Q: Which surface of the target does this nanobody cover? The target is a helix-turn-helix transcriptional regulator from Polaribacter, or possibly one domain of it.

Target: MLLEEKAEKVRKRIRSTRLEKEFTQDYVGQKLGVSQKTYHRLENGKSQLKVEILFRLAIVLEVNASYFLEI

Starting nanobody: EVQLVESGGGLVQPGGSLRLSCTTSTSLSRIFLVGWYRQAPGKQRELVASIFRSGKLRYADSMKGRFTISRDNARNTVFLEMNNLTTEDTAVYYCNALVVNDDGDLDRYWGQGTQVTVSS

A: It covers a helix carrying target R18, L19 and E20, a loop with E22 and T24, and Q25 in the next helix. Every structure and outcome here is computed, with no binding measurements behind it. Numbering runs sequentially along each chain, without an antibody scheme. Each binder mutant is compared with the template, the best design so far.

Q: What does V to L at position 100 do?

A: In CDR3, V100 rests against target L19. The mutant is expected to be a much weaker binder and has no reliable placement. The longer leucine may not fit.

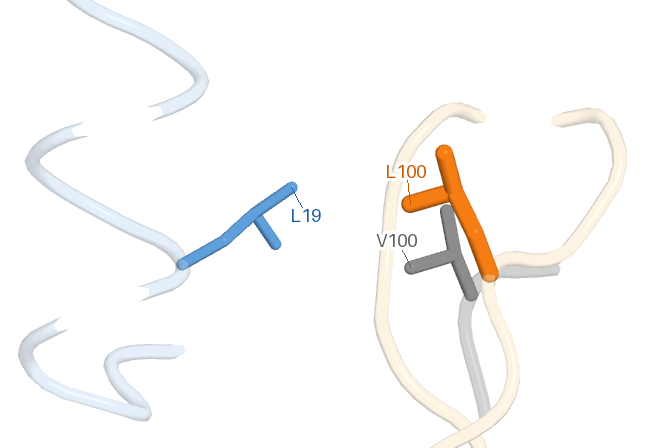
V to L at position 100 beside target L19, with the old side chain gray, the new orange and the target blue. Dashes in these pictures mark polar contacts in a single prediction; the text goes by what most predictions agree on, which may be fewer bonds.

Q: What about F to V at position 32, L to F at 98, D to S at 105 and R to F at 108?

A: Binder F32 touches target L19, while L98 and R108 meet target E22. Binder D105 forms a salt bridge with target R18 and contacts T24 and Q25. The set is predicted to be severely damaging, leaving the pose uncertain. Removing salt bridges may contribute, but no mutation is isolated.

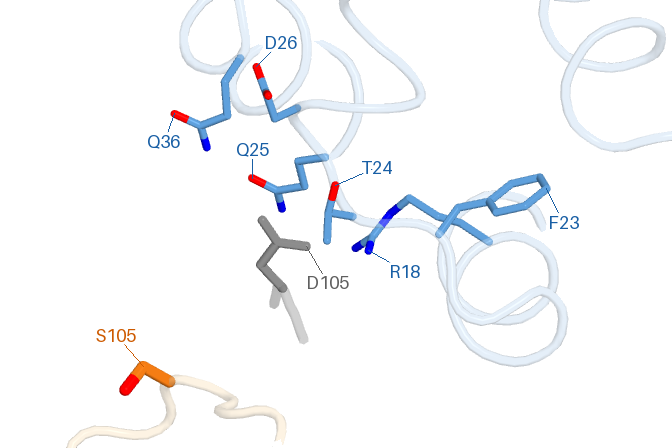
D to S at position 105, overlaid on the template pose near target R18, T24 and Q25.

Q: And G to E at position 104?

A: Binder G104 makes a backbone hydrogen bond to target R18. This mutant is a better predicted binder and becomes the template. Glutamate keeps that bond and lies against target R15, whose positive charge probably suits it.

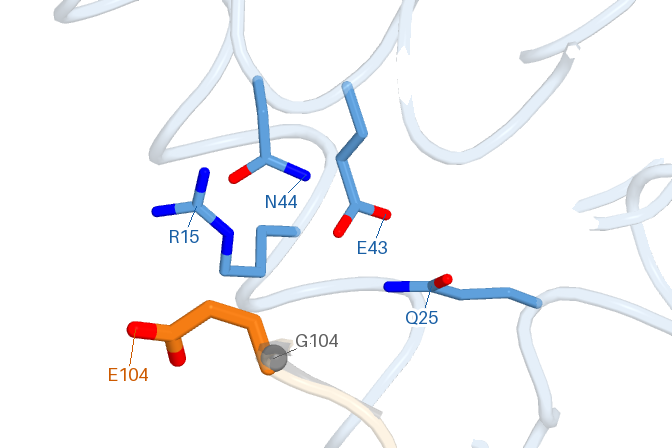
G to E at position 104, near target R15 and Q25.

Q: How about L to I at position 33 with R to Y at 108?

A: Binder L33 touches target E22, and binder R108 pairs with its charge. A far poorer predicted binder results, with no dependable pose. Lost charge pairing or isoleucine's branching could be responsible.

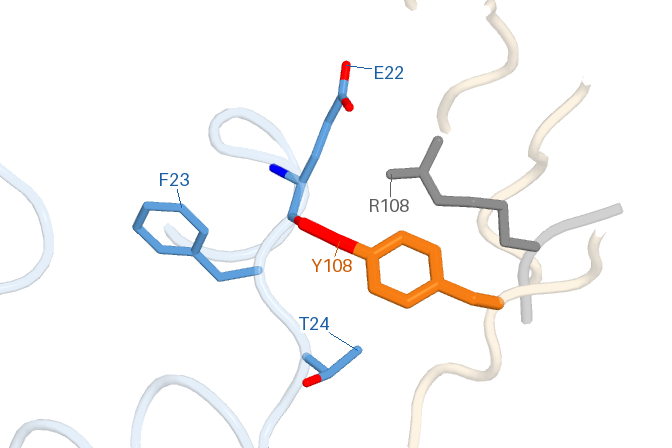
R to Y at position 108, near target E22, F23 and T24.

Q: What follows from R to S at position 30 and E to G at 104?

A: Binder R30 has no lasting target contact, while E104 meets target R15 and R18. The pair is predicted to be damaging. Glycine keeps the backbone bond but loses R15, the likelier cause, and binder F32 loses a contact with target E20.

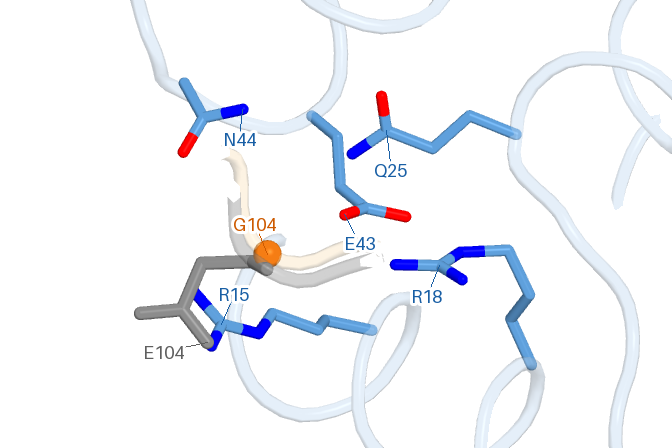
E to G at position 104, near target R15 and R18.

Q: Consider L to N at position 98, D to S at 105, L to Y at 106 and R to K at 108.

A: Binder L98, L106 and R108 surround target E22. L106 also touches target L19, and binder D105 pairs with target R18. The mutant is expected to be a far weaker binder and cannot be placed confidently. Altered packing or lost charge could explain it.

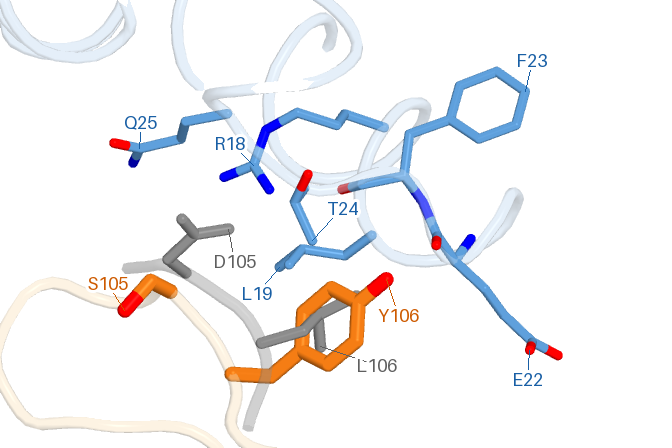
L to Y at position 106 and D to S at 105, overlaid on the template pose near target R18, L19 and E22.

Q: What about L to S at position 33?

A: This CDR1 leucine lies against target E22. Serine is predicted to be tolerated, with little change, so the template stays. Binder S33 and S50 now hydrogen bond to E22 and binder F52 touches it, while binder R58 shifts its bond from the backbone of target E20 to K21. Binder Y37 loses target E22 and binder F32 loses target E20, so gains and losses may cancel.

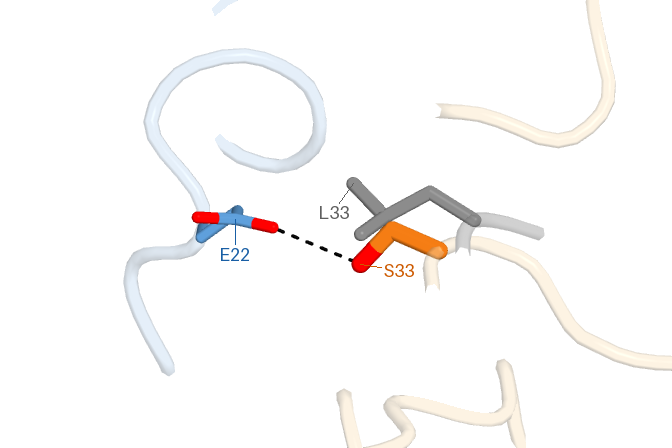
L to S at position 33, beside target E22.

Q: And L to S at position 33 together with D to Q at 103?

A: Binder L33 touches target E22, and D103 makes a backbone hydrogen bond to target Q25. The combination is predicted to be advantageous, and both mutations enter the template. S33 again bonds to E22. Q103 keeps the backbone bond and reaches target H40, resting on it and hydrogen bonding to it. Since S33 alone is neutral, the longer glutamine probably supplies the gain.

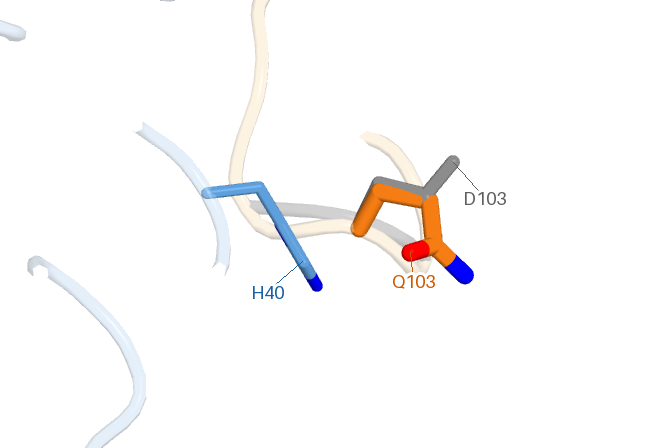
D to Q at position 103, beside target H40.

Q: What does E to R at position 104 do?

A: Binder E104 lies against target R15, with backbone bonds to R18 and Q25. Arginine makes a much poorer predicted binder, without a trustworthy pose. Repulsion from R15 is a plausible reason.

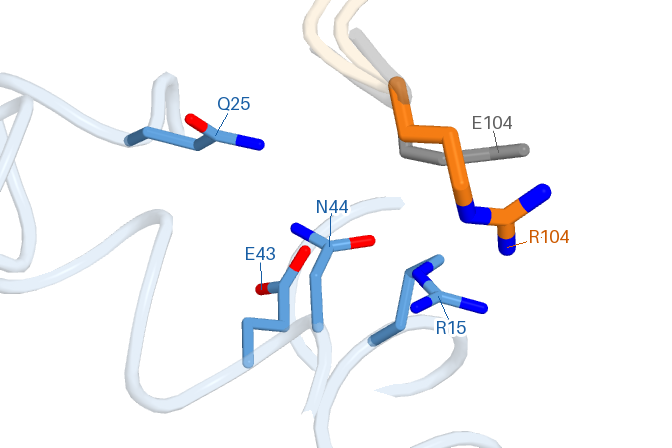
E to R at position 104, overlaid on the template pose near target R15 and Q25.

Q: How about R to S at position 30, F to L at 52, L to A at 98 and V to T at 99?

A: Binder F52 touches target E20 and E22, binder L98 touches E22, and the other two lack steady contacts. This mutant is expected to be a stronger binder, and all four mutations carry forward. L52 keeps only E20, and A98 hardly reaches E22. Binder R58 now leans on E22, while binder R108 engages both its charge and its backbone. Smaller neighbors may give the arginines room, though no single mutation can be credited.

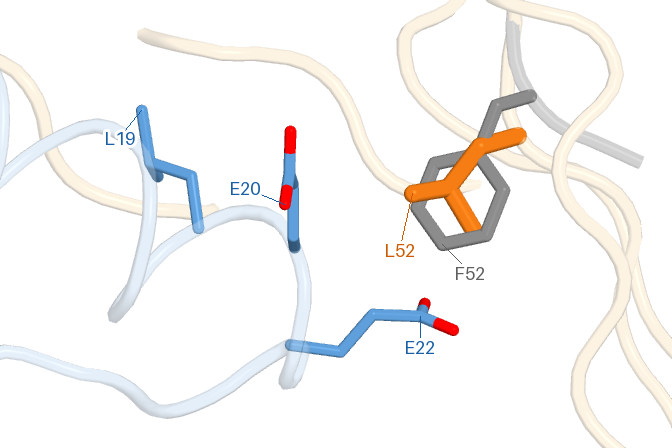
F to L at position 52, near target L19, E20 and E22.

Q: Take L to D at position 52, K to R at 56, R to H at 58 and L to F at 106.

A: Binder L52 touches target E20, with which binder K56 forms a salt bridge. Binder R58 pairs with target E22, and L106 covers target L19 and E22. Together the mutations are predicted to be highly damaging, and the pose is unresolved. A less positive CDR2 may suit this acidic patch poorly.

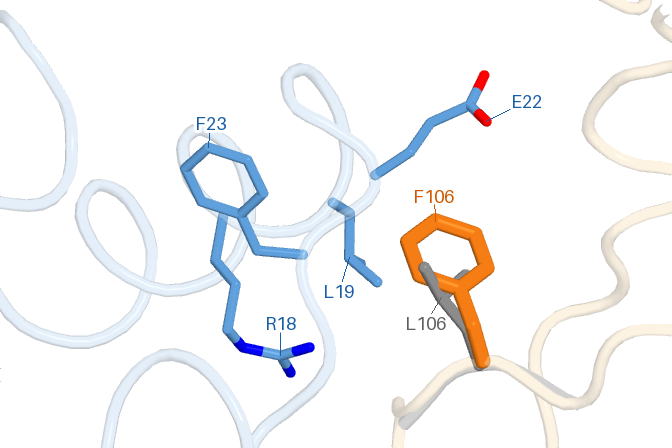
L to F at position 106, near target L19 and E22.

Q: And D to N at position 105?

A: Binder D105 pairs with target R18, lies against T24 and Q25, and bonds to the Q25 backbone. Asparagine gives a poorer predicted binder. It keeps everything except the salt bridge, suggesting that the charge itself matters.

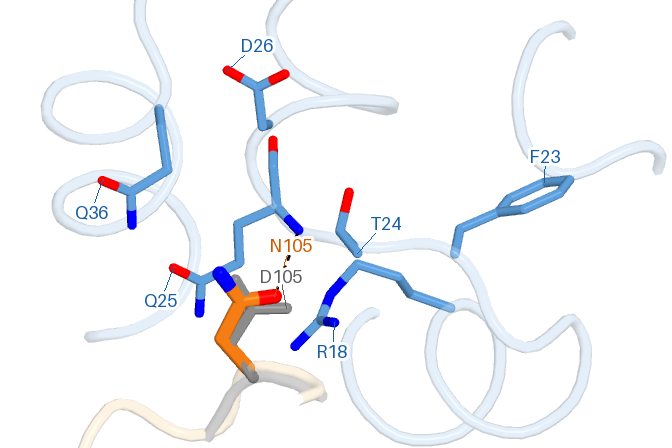
D to N at position 105, near target R18, T24 and Q25.

Q: What about F to Y at position 32, S to I at 33, S to N at 50 and L to T at 106?

A: Both serines hydrogen bond to target E22, while binder F32 and L106 flank target L19. The mutant is expected to be a much weaker binder. It sits differently, with I33 on target T24, N50 bonding to target T24 and D26, and no stable contact from Y32 or T106. The new contacts apparently cannot replace the old.

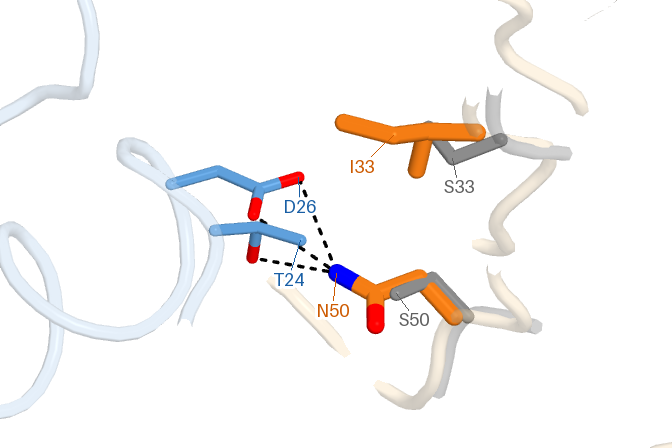
S to N at position 50 and S to I at 33 near target T24 and D26, with the template overlaid on the new pose.

Q: How does K to V at position 56 fare with D to Q at 105?

A: The old residues form salt bridges with target E20 and R18, respectively. Replacing them is predicted to be very damaging, and no clear pose emerges. Either lost charge could matter.

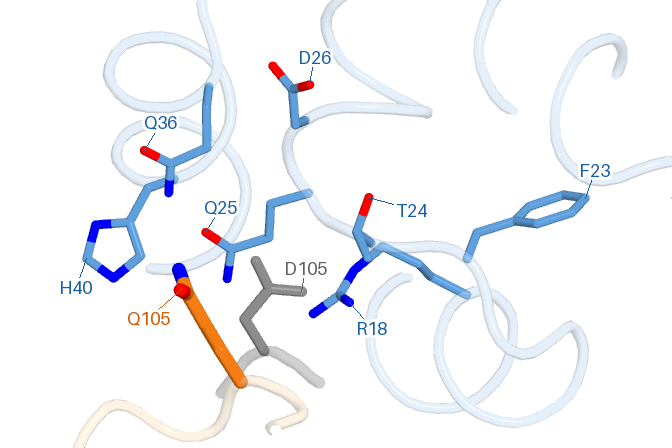
D to Q at position 105, overlaid on the template pose near target R18 and Q25.

Q: And L to Y at position 52?

A: Binder L52 rests on target E20. The mutant is a far poorer predicted binder. Tyrosine hydrogen bonds to target E22 and the E20 backbone, but binder S50 and R58 lose their hold on E22. It seems to displace more valuable partners.

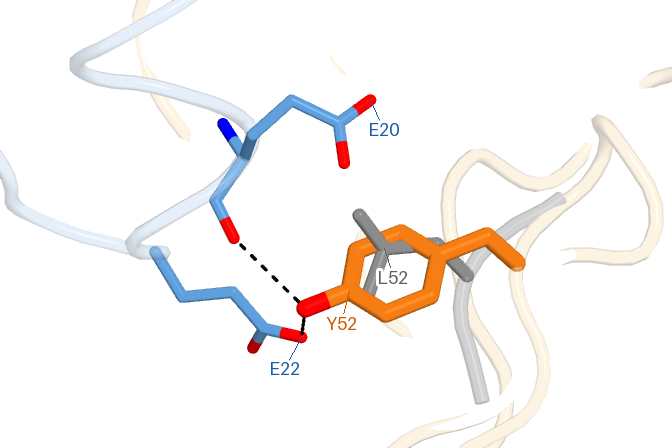
L to Y at position 52, beside target E20 and E22.

Q: What does D to H at position 105 do?

A: This aspartate meets target R18, T24 and Q25. With histidine, the design is expected to be a far weaker binder, and its placement is uncertain. The ring lacks the negative charge and may crowd the site.

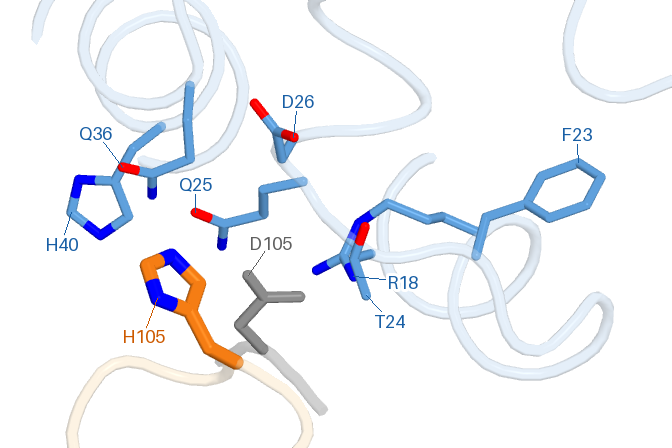
D to H at position 105, overlaid on the template pose near target R18 and Q25.

Q: How about S to D at position 33 and V to T at 100?

A: Binder S33 bonds to target E22, and V100 touches target L19. The pair is predicted to be strongly damaging, with no convincing pose. Aspartate may repel E22, and threonine puts a polar group at a hydrophobic contact.

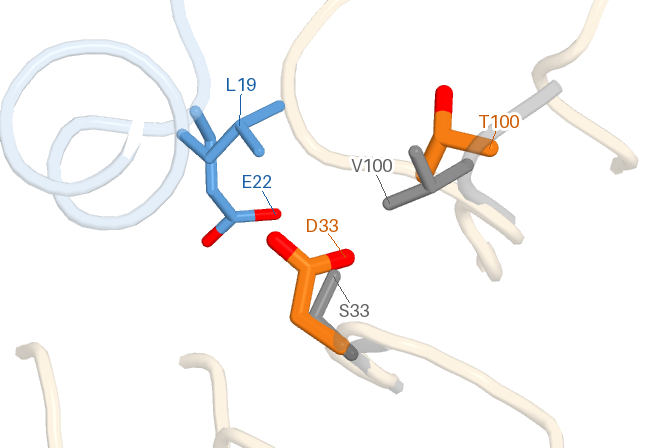
S to D at position 33 and V to T at 100, overlaid on the template pose near target L19 and E22.

Q: Which design comes out best?

A: The one carrying S30, S33, L52, A98, T99, Q103 and E104. It has a confidently modelled interface and is expected to be a much stronger binder than the starting nanobody.

Final sequence: EVQLVESGGGLVQPGGSLRLSCTTSTSLSSIFSVGWYRQAPGKQRELVASILRSGKLRYADSMKGRFTISRDNARNTVFLEMNNLTTEDTAVYYCNAATVNDQEDLDRYWGQGTQVTVSS

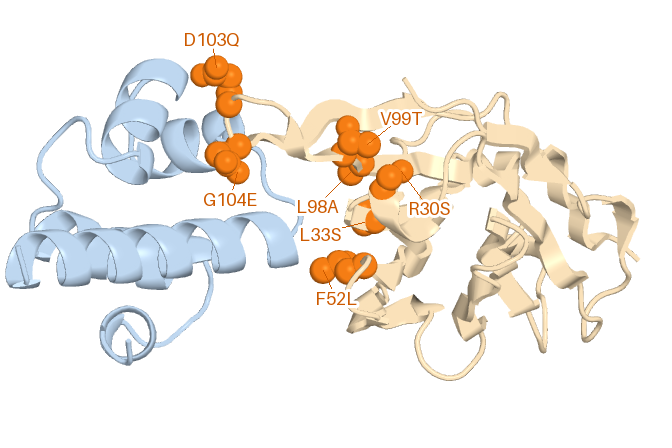
The final complex, with the target pale blue, the binder pale orange and changed side chains as orange spheres.

Q: What does this target want from a binder?

A: The predictions favor positive and small polar side chains around its acidic patch: binder R58, R108, S33 and S50 around target E22, and binder K56 by target E20, with leucine at 52 alongside. Target L19 suits the hydrophobic binder residues F32, V100 and L106. CDR3 does best with aspartate at 105 for target R18, glutamate at 104 for target R15 and glutamine at 103 for target H40.

They disfavor removing the binder's charge at 105, reversing it at 104, or enlarging V100 to leucine. They also disfavor tyrosine at 52, whose new hydrogen bonds come at the expense of the network around target E22.